# A helical minibinder against ribosomal protein uS4

The surface covered by this binder lay mostly on helices of uS4, a protein of the bacterial small ribosomal subunit. It combined exposed aromatic and aliphatic side chains with many lysines and arginines.

Target sequence: MARYRGPRLARCRRVGVVLPGLTTEATLDRATPPGQHGARRKGKTSDFKDRLIEKQKLRWHYGIMEKQFRKYVTEASRRKGPTGRILITLLESRLDNVVWRLGLAATIPAARQLVVHGHICVNGSRVDRPSFHVKPGQPVSVHEKSKTKPFIIAALEVGASRIRPGFLEFDPATTAGKLVTEPQREDLPFECDPQKIVEFYSQKI

Starting binder, 72 residues: EEDPEYEDLTPEQKEAKDILYEMDDHMSVIFKYLMMMKAIYKGVSEEIEKMLDEIEEGLLNAMMIVNALLNQ

All structures and outcomes were computed rather than measured, with each effect judged by comparing predicted interfaces.

Binder helix 1 ran past target Arg59, Trp60 and Lys67, while helix 2 lay against target Phe48 and Lys49 and reached the target's C-terminal segment. Each mutant was made from, and compared with, the reference, the best design up to that point. Residues belong to the binder unless assigned to the target.

## The aromatic residues of helix 1

Replacing tyrosine 21 with glutamate brought a large predicted loss in complex formation. Tyr21 had rested against target Glu66, Lys67 and Arg70, whereas the mutant could not be placed reliably. The ring probably supplied packing that a smaller, charged group could not.

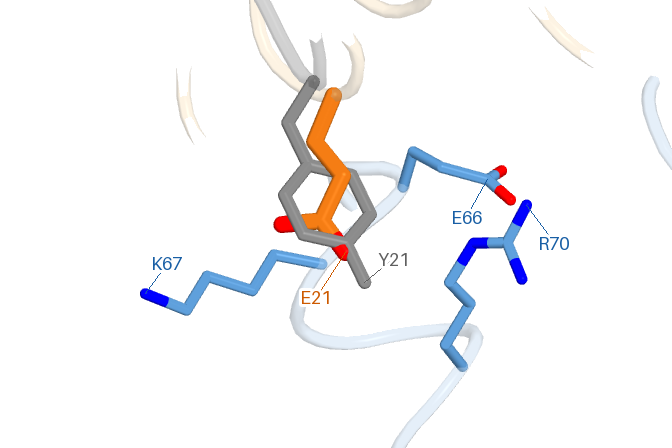
Tyrosine 21 to glutamate, with the old side chain gray, the new one orange, and target Glu66, Lys67 and Arg70 blue. Throughout, dashed lines are the polar contacts of just the one model drawn; only those that persist from model to model count as bonds in the text.

With phenylalanine 31 changed to tryptophan, modelled engagement with the target faded. Phe31 had fitted against target Leu52, Ile53 and Trp60. In a shifted pose, Trp31 met only target Ile53 and Gln56, suggesting that the larger ring fitted poorly. A new salt bridge from Asp24 to target Lys55 did not compensate.

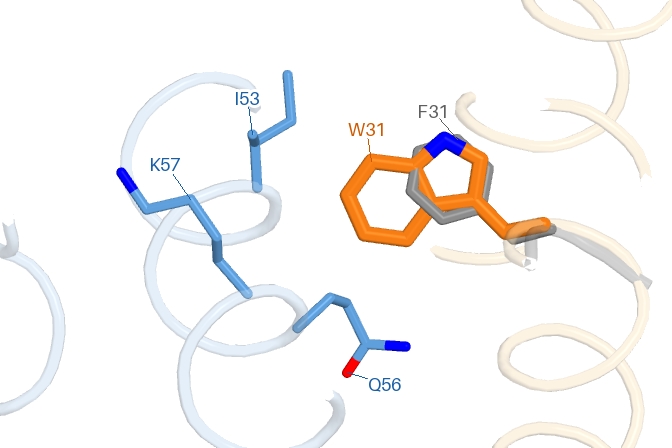
Phenylalanine 31 to tryptophan near target Ile53, Gln56 and Lys57, with the old binder overlaid on the new pose.

## The end of helix 2 and the connecting loop

Asparagine 67 to phenylalanine registered a large predicted affinity gain and became the reference. Asn67 had touched target Phe200 and hydrogen-bonded to target Arg70. Phe67 exchanged that bond for packing among target Phe48, Phe200, Gln203 and Ile205, a largely nonpolar patch that plausibly suited a ring. The binder also moved, bringing Tyr6 against target Lys67.

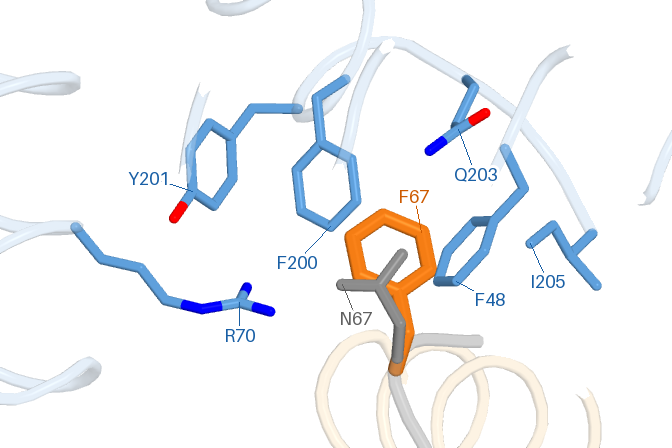
Asparagine 67 to phenylalanine among target Phe48, Arg70, Phe200, Tyr201, Gln203 and Ile205.

Lysine 42 to aspartate made no clear difference to predicted complex formation. Lys42, in the loop between the helices, had no stable partner in the reference, and Asp42 only grazed target Arg30.

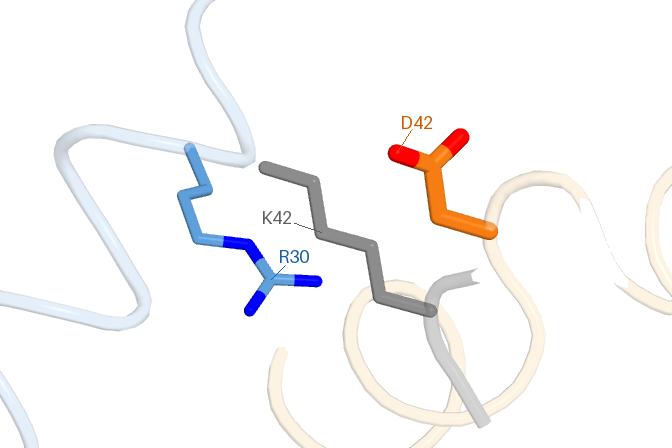
Lysine 42 to aspartate beside target Arg30.

In the phenylalanine 67 to glutamate mutant, expected engagement weakened. Glu67 still reached target Phe48, Phe200 and Ile205 and formed a salt bridge with target Arg70, but it also lay near target Glu66. Charge repulsion and the cost of stripping water from a carboxylate probably outweighed the bridge.

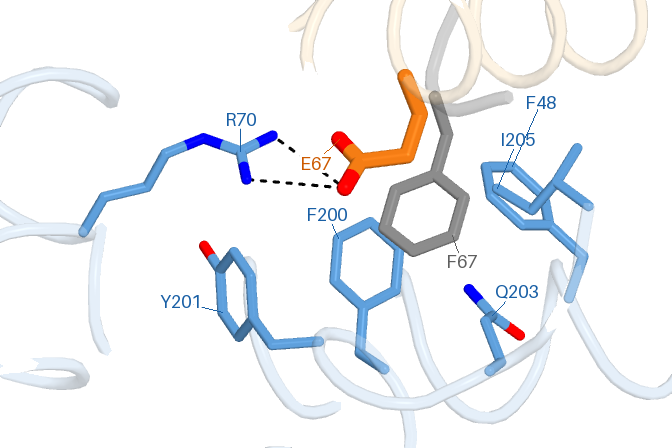
Phenylalanine 67 to glutamate among target Phe48, Arg70, Phe200 and Ile205.

## The polar margins

Four simultaneous replacements, glutamate 2 to isoleucine, aspartate 18 to alanine, aspartate 24 to threonine and methionine 36 to isoleucine, appeared neutral for predicted affinity. Salt bridges from Asp18 to target Lys67 and from Asp24 to target Arg59 disappeared, as did faint contacts at positions 2 and 36. Relief of the repulsion between Asp24 and target Glu66 may have offset these losses, but the individual effects could not be separated.

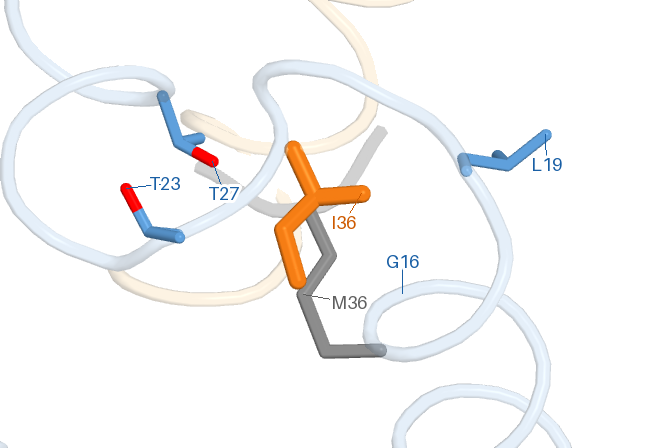
Methionine 36 to isoleucine with target Gly16, Leu19, Thr23 and Thr27.

Aspartate 24 to glutamate had little consequence for computed complex formation. The longer side chain kept the salt bridge to target Arg59 and added one to target Lys55, while remaining near target Glu66. Surface ion pairs compete with water, which may explain the lack of benefit.

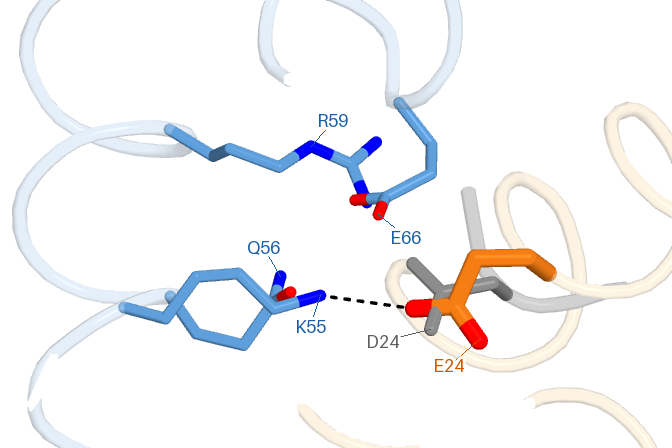
Aspartate 24 to glutamate with target Lys55, Gln56, Arg59 and Glu66.

The lysine 42 to leucine mutant held steady in modelled engagement. Where the lysine had been free, Leu42 leaned on target Arg30, and Ala39 reached target Thr27. These peripheral contacts apparently added little.

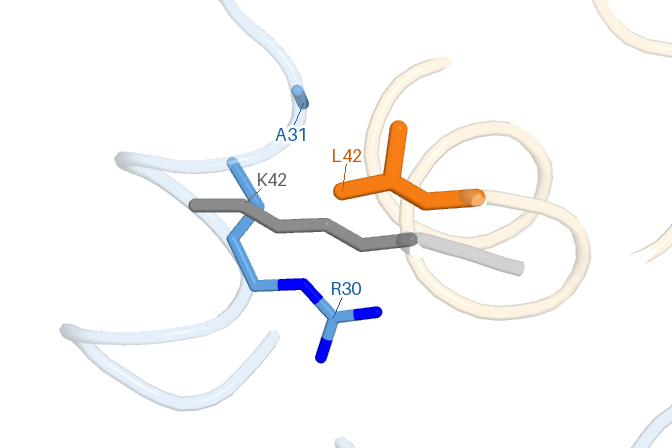
Lysine 42 to leucine beside target Arg30 and Ala31.

## Helix 1 and the N-terminal loop

Lysine 32 to proline signalled a loss of predicted affinity. Lys32 had lain against target Trp60. Pro32 kept that contact and added target Pro7 and Leu19, but the binder shifted and Phe31 left target Leu52. Proline lacks a backbone amide hydrogen and may have distorted helix 1.

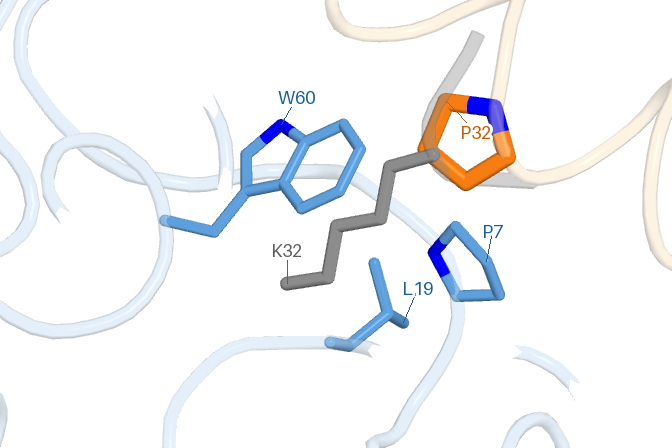
Lysine 32 to proline with target Pro7, Leu19 and Trp60.

Tyrosine 6 to phenylalanine left predicted complex formation about the same. Without its hydroxyl, this loop residue lost both its hydrogen bond to target Lys67 and its packing there, so neither seemed essential.

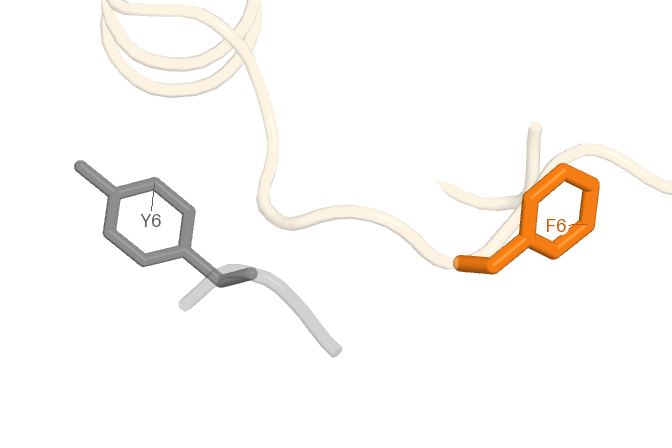
Tyrosine 6 to phenylalanine, with the old binder overlaid on the new pose and no target residue near enough to draw.

With aspartate 18 changed to glutamate, expected engagement stayed level. Glu18 preserved the salt bridge to target Lys67 and also packed against it, while Tyr6 lost its hold on that lysine. One contact may simply have substituted for another.

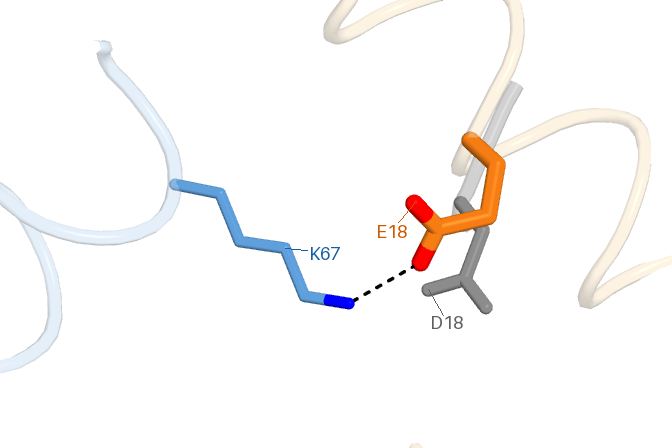
Aspartate 18 to glutamate beside target Lys67.

Methionine 35 to leucine showed a predicted affinity gain and joined Phe67 in the reference. Met35 had lacked a consistent partner, and Leu35 only brushed target Val17 and Trp60 in an altered pose. Leucine may have suited this nonpolar edge, although such light contacts did not explain the gain.

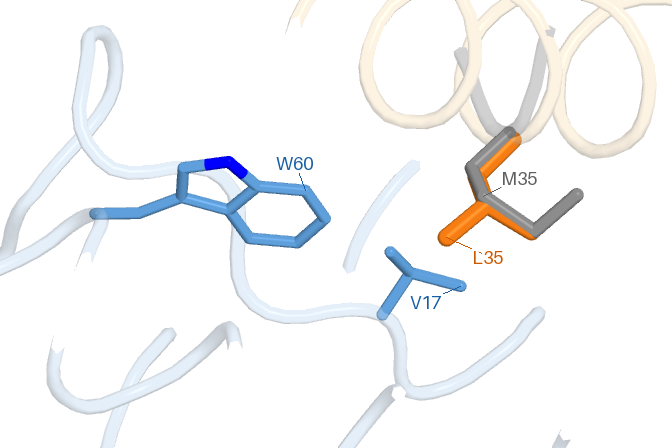
Methionine 35 to leucine near target Val17 and Trp60, with the old binder overlaid on the new pose.

## The connecting loop and both helical faces

Lysine 42 to glutamate produced no real change in computed complex formation. In the new reference Lys42 skimmed target Arg11, whereas Glu42 formed a salt bridge with target Arg30. Even a complementary charge seemed to count for little in this loop.

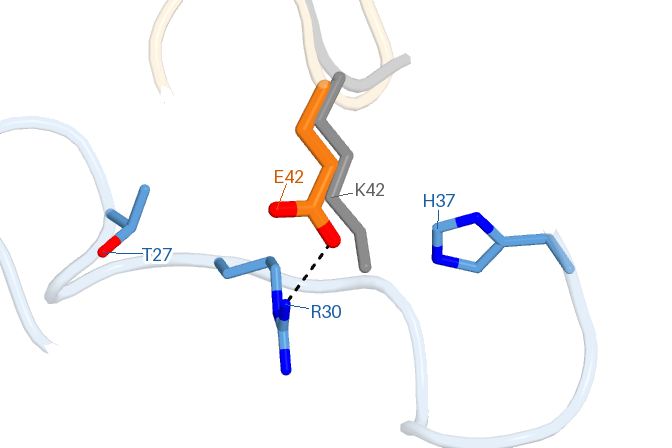
Lysine 42 to glutamate near target Thr27, Arg30 and His37, with the old binder overlaid on the new pose.

For phenylalanine 67 to methionine, modelled engagement declined. The ring had contacted target Phe48, Phe200, Tyr201, Gln203 and Ile205, of which methionine retained Phe200 and Ile205. Leu60, Met63 and Met64 also lost contacts. Hydrophobicity alone therefore seemed insufficient, and the broad, rigid shape of the ring probably mattered.

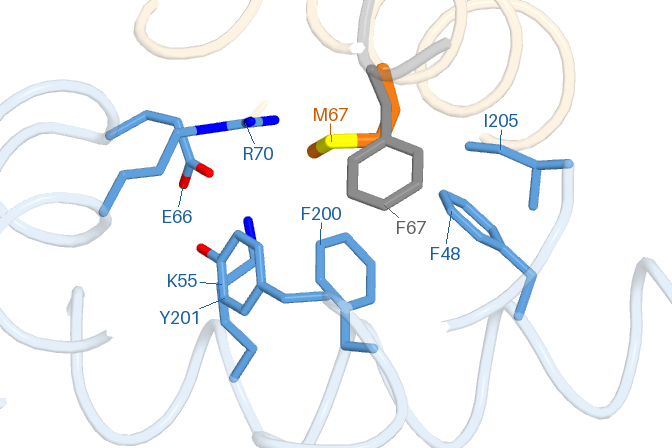
Phenylalanine 67 to methionine among target Phe48, Phe200, Tyr201 and Ile205.

Combining lysine 32 to arginine, alanine 39 to glutamate, lysine 42 to tyrosine and leucine 70 to glutamate registered as neutral for predicted affinity. Arg32 kept target Trp60 but lost target Leu19, position 39 traded target Val15 for Arg14, and Tyr42 met target His37. Glu70 added a salt bridge to target Arg70 but sat near the like charge of target Glu66. Gains and losses may have cancelled.

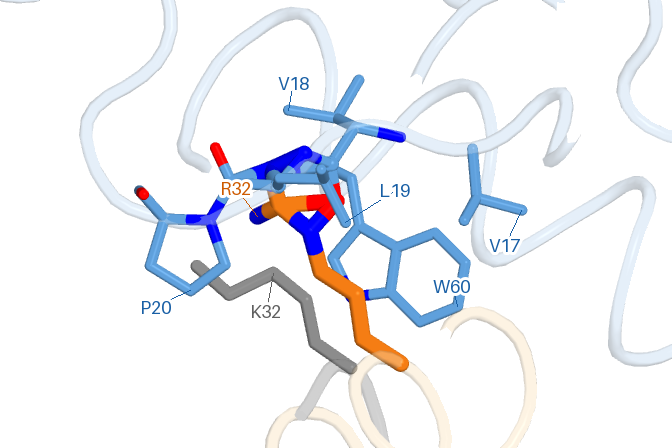
Lysine 32 to arginine with target Val17, Val18, Leu19, Pro20 and Trp60.

Lysine 32 to glycine made little difference to expected complex formation. Packing against target Leu19 and Trp60 gave way to glancing contacts with target Leu22 and Trp60. The side chain thus seemed dispensable, supporting the idea that proline had acted through the backbone.

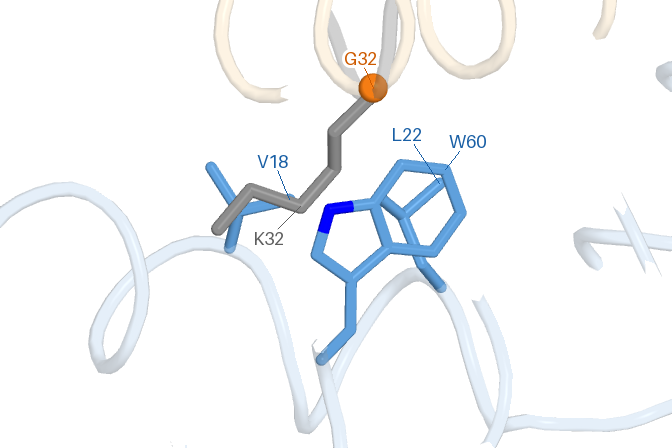
Lysine 32 to glycine near target Val18, Leu22 and Trp60, with the old binder overlaid on the new pose.

A mutant combining aspartate 8 to glycine, isoleucine 19 to methionine, lysine 42 to glutamate and methionine 63 to phenylalanine showed a predicted affinity gain, and all four replacements entered the reference. Only Phe63 among them made stable contact, covering target Phe48 and Leu52 as methionine had. Elsewhere, Asp3 gained a salt bridge to target Lys71, while Met64 left target Lys44 and Thr45 and Phe67 left target Phe48. Aromatic packing at position 63 was a plausible contributor, but no mutant tested it alone.

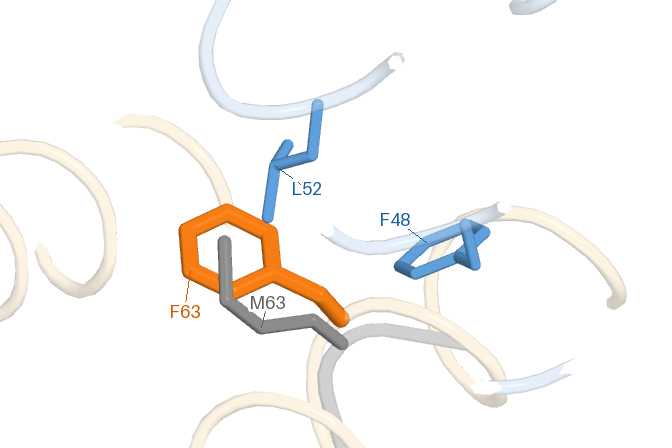
Methionine 63 to phenylalanine against target Phe48 and Leu52.

## The interface as a whole

This mutant was the best overall and far exceeded the starting binder in predicted binding. It carried Gly8, Met19, Leu35, Glu42, Phe63 and Phe67.

Final binder: EEDPEYEGLTPEQKEAKDMLYEMDDHMSVIFKYLLMMKAIYEGVSEEIEKMLDEIEEGLLNAFMIVFALLNQ

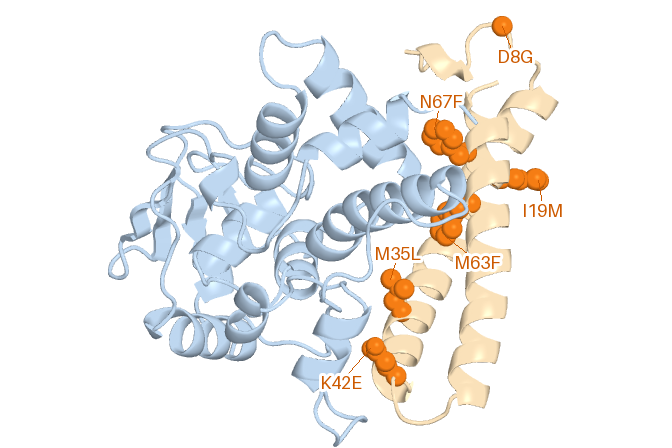
The final complex, with the target pale blue, the binder pale orange, and side chains that differ from the start as orange spheres.

The predictions favored aromatic rings fitted to particular sites: tyrosine at 21 against target Glu66, Lys67 and Arg70, phenylalanine at 31 against target Leu52, Ile53 and Trp60, and phenylalanine at 67 against the patch around target Phe200. They also favored leucine at 35 beside target Trp60 and, less certainly, phenylalanine at 63. Polar contacts accompanied this packing, linking Asp25 to target Arg59, Ser28 to target Gln56 and Trp60, and Glu56 to target Lys49, although their importance went untested.

Positions 6, 18, 24 and 42 tolerated the replacements tried, and extra salt bridges alone brought no clear benefit despite the basic target surface. The choices to avoid, according to the predictions, were glutamate in place of the rings at 21 or 67, flexible methionine at 67, the bulkier tryptophan at 31, and proline within helix 1 at 32.